# A nanobody against a Bacillota flavodoxin

The surface covered by this nanobody ran from a helix of the flavodoxin, through a short loop, onto an adjoining β-strand. It was largely acidic, with small polar side chains and a few nonpolar ones lying among the carboxylates. All structures here were predicted, and each effect on binding was a computational judgement drawn from a model's assessment of the interface, not a measurement.

Target sequence: MSKSLIVYFSHNKENYFSGNIVNLEKGNVQVIAETLSTMIDADIYQIKEVDAYPFDYHECTKRASDELKNNARPQILDPLESIDEYDTIYLGYPNWWSTMPTIVMTFLESYDFTNKHIYPICSHEGSGMGRSESDLKKLCPNSILHKGLSIHGSHVDGCRQQLERGLGEK

Starting nanobody: QLQLVESGGGLVQAGGSMRLSCAASGTDSIYAAGWHRQAPGKQRELVAKILDGLIYYDDSVKGRFTISRDNTKNTVYLQMNSLKVEDTAVYYCAAIGEGGLKRRYWGQGTQVTVSS

Backbone model:
Amino acid sequence: MSKSLIVYFSHNKENYFSGNIVNLEKGNVQVIAETLSTMIDADIYQIKEVDAYPFDYHECTKRASDELKNNARPQILDPLESIDEYDTIYLGYPNWWSTMPTIVMTFLESYDFTNKHIYPICSHEGSGMGRSESDLKKLCPNSILHKGLSIHGSHVDGCRQQLERGLGEK
Amino acid sequence: QLQLVESGGGLVQAGGSMRLSCAASGTDSIYAAGWHRQAPGKQRELVAKILDGLIYYDDSVKGRFTISRDNTKNTVYLQMNSLKVEDTAVYYCAAIGEGGLKRRYWGQGTQVTVSS
Repeated sequence: MSKSLIVYFSHNKENYFSGNIVNLEKGNVQVIAETLSTMIDADIYQIKEVDAYPFDYHECTKRASDELKNNARPQILDPLESIDEYDTIYLGYPNWWSTMPTIVMTFLESYDFTNKHIYPICSHEGSGMGRSESDLKKLCPNSILHKGLSIHGSHVDGCRQQLERGLGEK
Repeated sequence: QLQLVESGGGLVQAGGSMRLSCAASGTDSIYAAGWHRQAPGKQRELVAKILDGLIYYDDSVKGRFTISRDNTKNTVYLQMNSLKVEDTAVYYCAAIGEGGLKRRYWGQGTQVTVSS
């Protein structure tokens, strides 16, 4: 029996929304993941950092940049012991400096994705997927990586139709 | 961990109303909840789901069915009005438990039969 997992990282403090910096109660990726969970039969796991990202937008973007430059692998709070029971992973993340946050790379390096299907879903404010699909292929070379879906942050409240079209193979 | 027990099903005349209840027990609180149904010879399909402020209804039930939850009783409801013969199915409660890994749980199902 096929079993799916929605895995996502979301920063739900100061973020861009419709071209402004606003204080979001739910981050864009969380909204996407929760919408997806109403469409498919899947478990849900949120990647959370041990060392909390700053609330302030500019401090967060600076730290994200430093983490990329230093090839960091931030520690995940309460990591899953195993993903062996899942054959399909829906992976949600924001576009941070043209790729996924390095904490998502921590997750991807922590488990064996051999023969697992990965569906990347990326929130962005204009940059699309960036190089995140290329990075996924390098991190998970033995996975079955599907074409990613990018969702603009200003459209997350209505993202169900985008998810239906982008994941059409249901 | 969650255990789900549906109740409220049975026989009802077309045009009638029925309310299904899903009682959750166990160590977890409910993160999200929904109702699915499976008609004879068909695949199980999502009917309605509630997650925080998100409510979904299948097109075939919009305007007739209402999902709700009572967090103090850890119970999820499906109010079904203007029932049609094609609503006949086994109705399953589904819930996602709070936790680090939010797992989906299923009830055993309750039969709803709509007669003409």

Residues were numbered sequentially along each chain, without an antibody numbering scheme.

In the starting model, the binder's first two antigen-binding loops, CDR1 and CDR2, covered the target helix bearing Glu34, Ser37 and Thr38. The third, CDR3, lay along the target's loop and strand from Ile40 to Ile44. Each variant was compared with the reference, meaning the best design up to that point, which was initially the starting nanobody.

## CDR3 along the target's strand and loop

With Gly100Leu, computed binding went down. The glycine had only grazed target Ile44, Tyr45 and Gln46, whereas the leucine rested against target Tyr45 and Asp78, and binder Trp106 gained a hydrogen bond to target Asp41. In CDR2, however, Lys49 lost its hold on target Ser37, and Leu54 left target Glu34. The added bulk may have eased the binder away from the helix, so that a local gain carried a larger cost elsewhere.

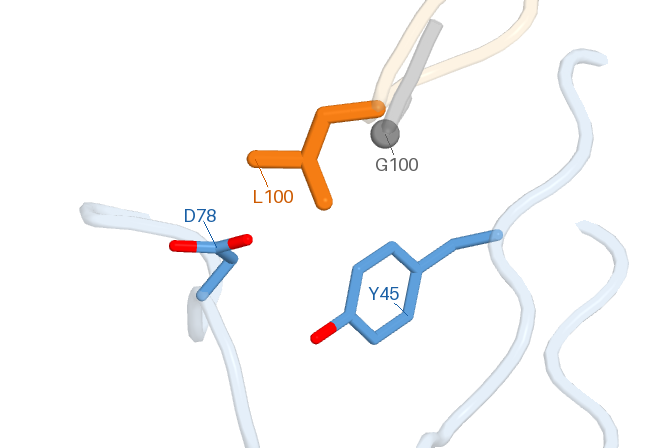
Gly100Leu, with the old residue in gray, the new side chain in orange, and target Tyr45 and Asp78 in blue. Each close-up shows one of several predicted models, with close polar atoms joined by dashes; the text counts only contacts that most of the models share.

Arg103Gln sent computed binding far down. The arginine had lain against target Asp43 and formed a salt bridge with target Glu85, despite the like charge of target Lys3 nearby. Glutamine kept the Asp43 contact but, being neutral, could not form the bridge. Attraction to the acidic patch apparently outweighed any repulsion from the lysine.

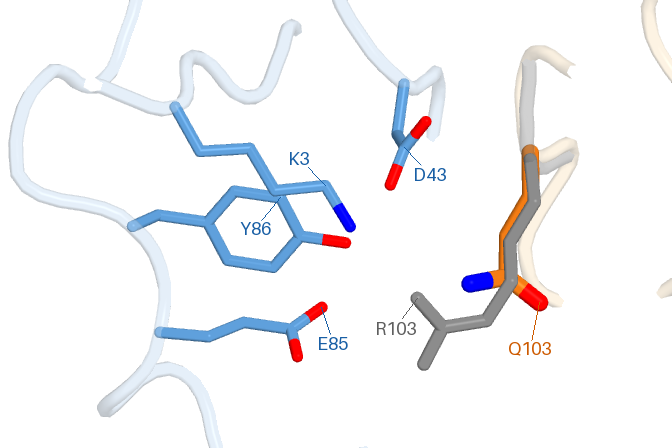
Arg103Gln beside target Lys3, Asp43, Glu85 and Tyr86.

Computed binding also fell steeply with Lys102Val. The lysine had leaned on target Ile44, and their backbones had shared a hydrogen bond. The valine variant could not be placed reliably on the target. Valine has the same backbone groups, so its short, branched side chain may have fitted poorly, but there were no new contacts to confirm this.

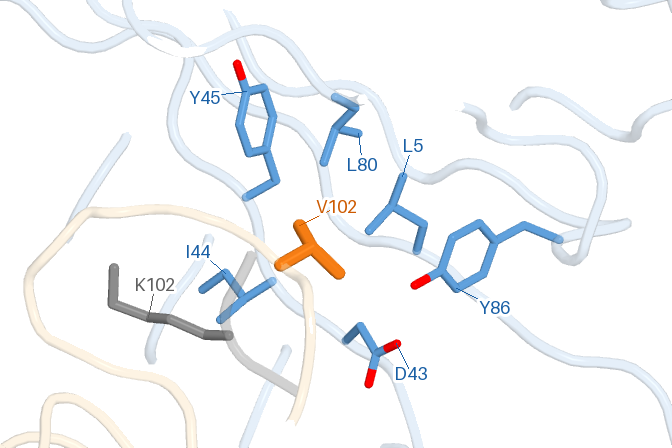
Lys102Val with target Asp43, Ile44, Tyr45 and their neighbours.

Arg103Tyr brought another large drop in computed binding. The arginine's contacts with target Asp43 and Glu85 gave way to a complex of uncertain geometry. A large aromatic residue thus did not replace arginine any more than glutamine had, which again suggested a need for positive charge.

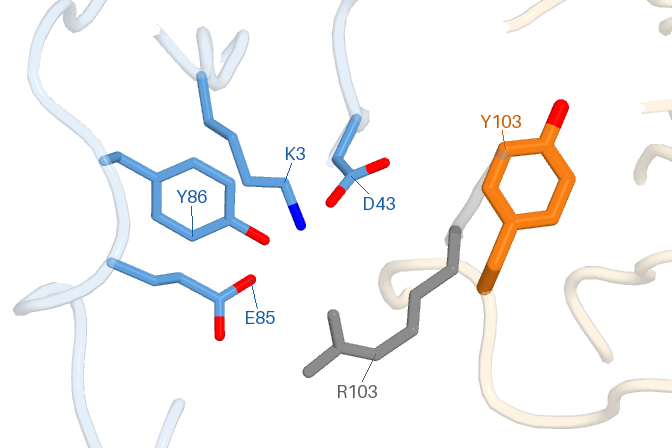
Arg103Tyr among target Lys3, Asp43, Glu85 and Tyr86.

With Arg104Leu, computed binding went up, and this variant became the reference. The arginine had made a salt bridge with target Asp41 and a hydrogen bond to the backbone of target Ile40. Leucine gave up both, while keeping the packing against Asp41 and the hydrogen bond from its own backbone to target Asp43. Binder Trp106, in the framework, now settled against Asp41 too. Salt bridges come at the cost of stripping water from charged groups, and compact nonpolar packing may have been the better bargain here.

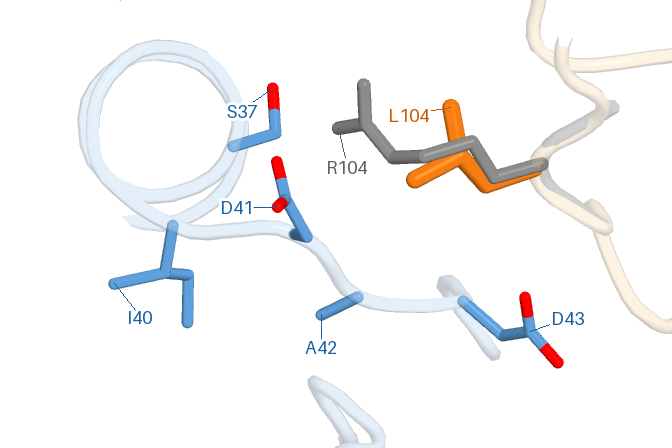
Arg104Leu with target Ser37 and the stretch from Ile40 to Asp43.

## Around target Glu34 and Asp41

Tyr31Phe, in CDR1, left computed binding about where it was, and the reference kept its tyrosine. Removing the hydroxyl eliminated a hydrogen bond to target Glu34, while the phenylalanine ring lay against target Glu34 and Ile44. The ring seemed sufficient without the hydrogen bond.

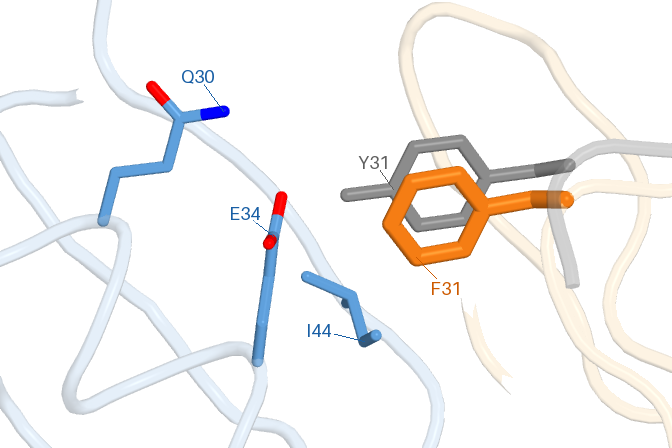
Tyr31Phe near target Gln30, Glu34 and Ile44.

Back in CDR3, Leu104Lys drove computed binding far down. The backbone hydrogen bond to target Asp43 survived, but neither residue 104 nor binder Trp106 remained packed against target Asp41. Nor did the lysine form a salt bridge in return. Since leucine had outperformed both basic residues, fit probably mattered more than charge at this position.

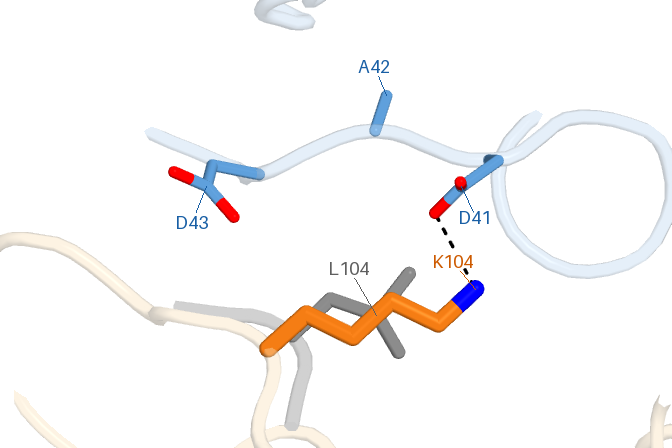
Leu104Lys next to target Asp41, Ala42 and Asp43.

## CDR2 over the helix

Computed binding dropped sharply with Leu51Arg. The leucine had rested on target Glu34, and with arginine the model found no dependable arrangement of the two proteins. A glutamate offers nonpolar methylene groups as well as a carboxylate, and leucine may have been covering these in a way that a long, charged residue could not.

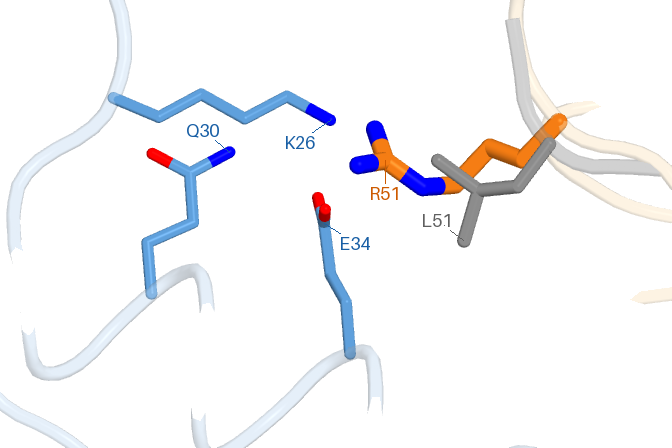
Leu51Arg laid onto the earlier design's pose, with target Lys26, Gln30 and Glu34.

Leu54Thr made no appreciable difference to computed binding and was not carried forward. Although Leu54 had touched target Glu34 in the starting model, it had no consistent partner in the current reference, and threonine found none either. There was apparently little packing to lose.

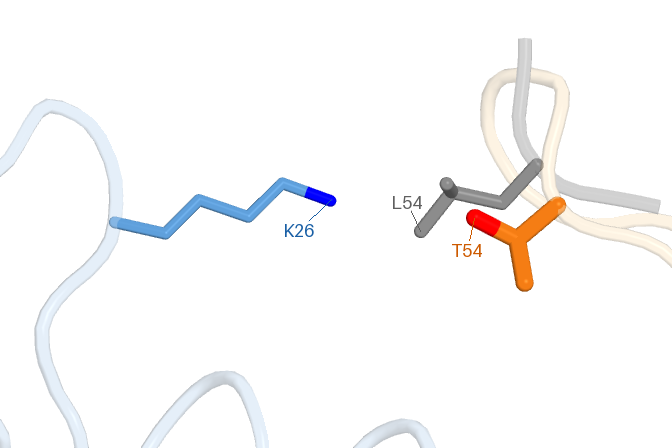
Leu54Thr shown with target Lys26.

Leu51Tyr lowered computed binding. Tyrosine preserved the leucine's contact with target Glu34 and also reached target Thr38, so the contacts alone did not explain the decline. Taken with the arginine result, it suggested that a moderately sized aliphatic side chain suited this part of the helix.

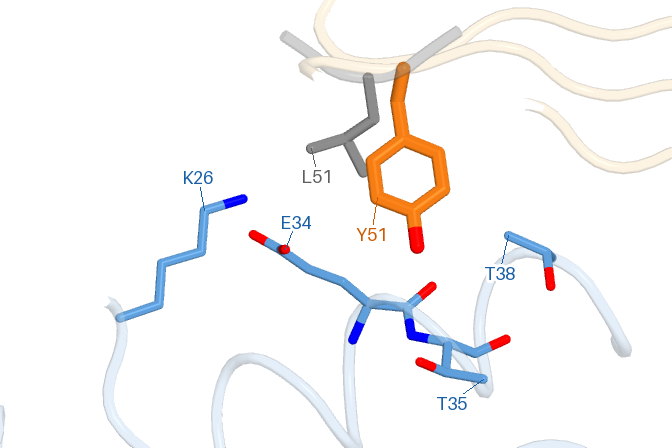
Leu51Tyr with target Lys26, Glu34, Thr35 and Thr38.

## Basic side chains in CDR3 and CDR2

With Arg103Leu, computed binding went down a long way. In this reference the arginine formed salt bridges with target Asp43 and Glu85, whereas the leucine variant had no trustworthy placement. The same mutation had helped at neighbouring position 104, so adjacent arginines facing an acidic surface evidently could play quite different roles.

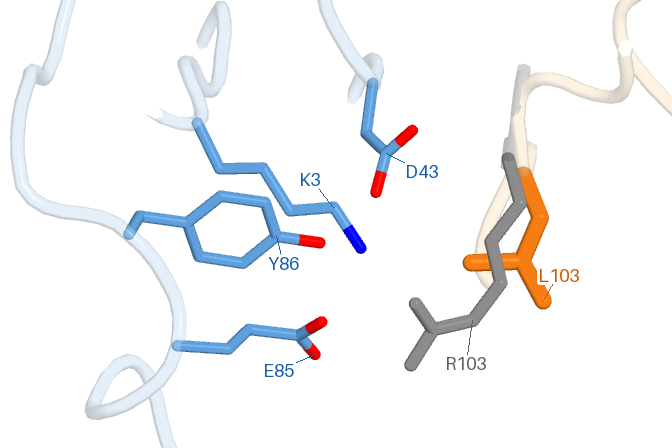
Leu103 of the Arg103Leu variant laid onto the earlier design's pose, with target Lys3, Asp43, Glu85 and Tyr86.

Lys49Leu, in CDR2, likewise cut computed binding severely. The lysine had lain against target Thr38 and hydrogen-bonded to both the side chain and the backbone of target Ser37. With leucine, the binder's position became uncertain. Leucine lacks lysine's reach and its side-chain amino group, so the loss of a polar anchor near the end of the helix was a likely cause.

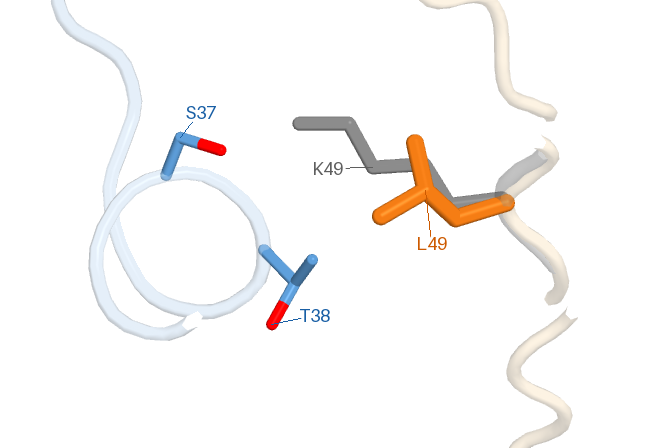
Lys49Leu superimposed on the earlier design's pose, with target Ser37 and Thr38.

## The CDR2 rim

Computed binding held steady with Tyr56Trp, and the reference was unchanged. Both rings lay against target Arg160. Aromatic faces generally pair well with arginine, and the larger ring seemed to add nothing that tyrosine had not already supplied.

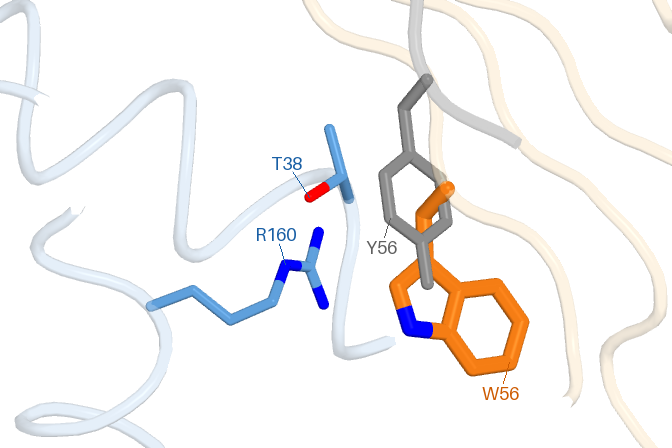
Tyr56Trp beside target Thr38 and Arg160.

Leu54Asn took computed binding far down. Neither side chain had a lasting contact with the target, yet the binder shifted its position, and direct contacts did not explain why. Because threonine had been tolerated, polarity alone was an unlikely cause. Asparagine has different backbone preferences and might have altered the CDR2 turn.

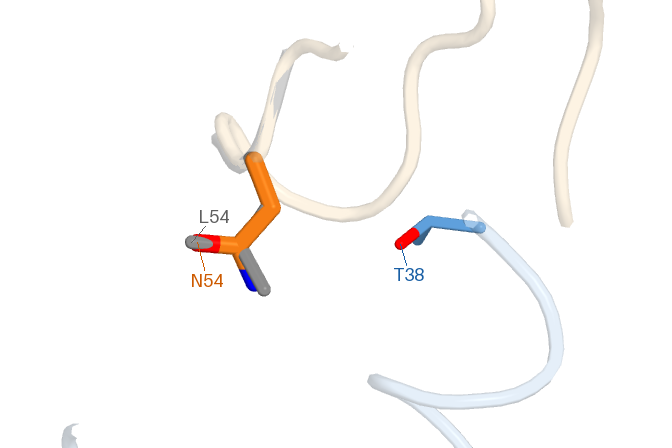
Leu54Asn near target Thr38, with the old binder laid onto the new pose.

## Small residues in CDR1 and CDR3

Ala32Leu raised computed binding, and the variant became the reference, retaining Arg104Leu. The CDR1 alanine had made no regular contact, whereas leucine reached target Ser37 and Thr38. Binder Lys49 also gained a hydrogen bond to the backbone of target Ile40 and a salt bridge with target Asp41, while binder Leu54 came to rest on target Thr38. The leucine probably filled a gap over the helix and helped seat CDR2.

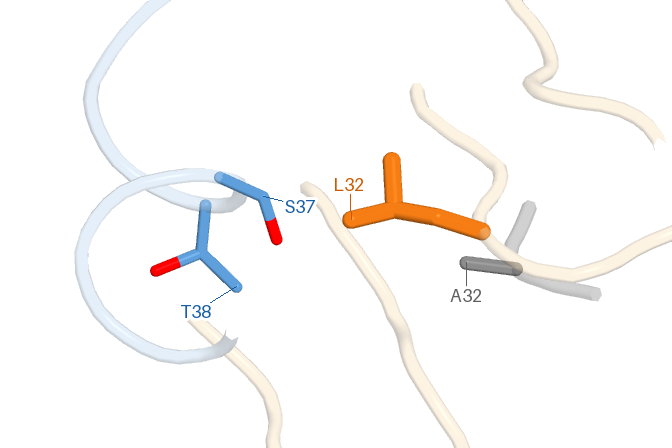
Ala32Leu with target Ser37 and Thr38.

After Gly100Ala, computed binding was essentially unchanged, and glycine was retained. Alanine brushed target Ile44, Tyr45 and Gln46 as glycine had, and lightly touched target Asp78 as well. This CDR3 position appeared to have room for a methyl group, although the bulkier leucine had fared worse in the starting background.

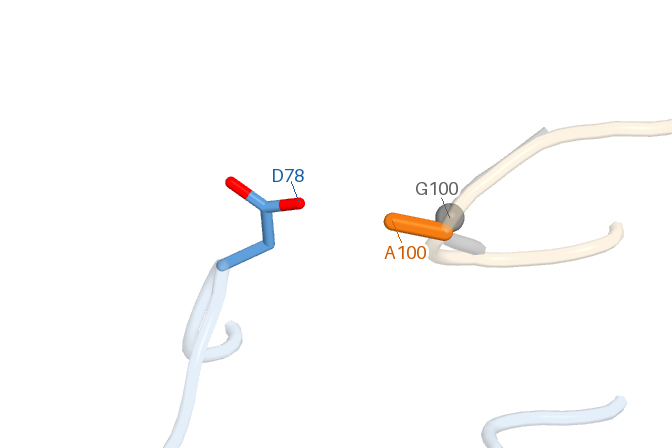
Gly100Ala near target Asp78.

## The whole interface

The best design overall was Ala32Leu + Arg104Leu. Its computed binding was far above that of the starting nanobody, and its interface was predicted with confidence.

Final nanobody: QLQLVESGGGLVQAGGSMRLSCAASGTDSIYLAGWHRQAPGKQRELVAKILDGLIYYDDSVKGRFTISRDNTKNTVYLQMNSLKVEDTAVYYCAAIGEGGLKRLYWGQGTQVTVSS

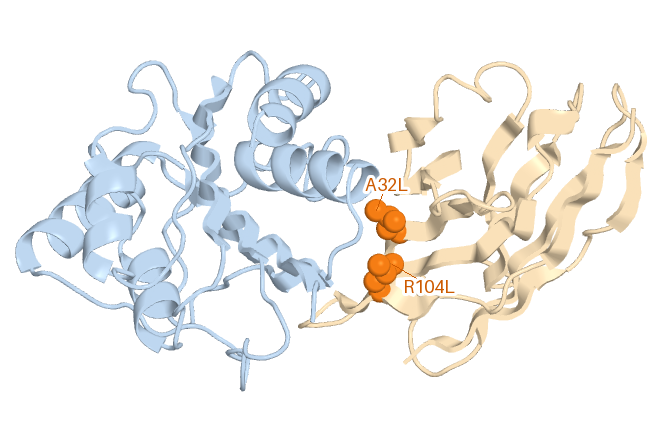
The final complex, with the target in pale blue, the binder in pale orange, and the side chains from Ala32Leu + Arg104Leu as orange spheres.

Along the target's loop and strand, the predictions favored a CDR3 held by backbone hydrogen bonds, with a distinct side chain at each key position. Binder Lys102 lay against target Ile44, Arg103 supplied positive charge to target Asp43 and Glu85, and Leu104 joined binder Trp106 in covering target Asp41.

Over the helix, they favored leucine at binder position 32, against target Ser37 and Thr38, and at position 51, against target Glu34. Binder Lys49 provided a long, charged hydrogen-bond donor where the helix met the loop. Either aromatic residue tried was acceptable at binder positions 31 and 56, as were threonine at 54 and alanine at 100.

The predictions disfavored removing the binder's charge at 49 or 103, and placing valine at 102, asparagine at 54, leucine at 100 or tyrosine at 51. They also disfavored basic residues at 51 and 104, even though both faced acidic side chains. On this acidic surface, positive charge was favored only at particular sites, and the gains in computed binding came from well-placed leucines.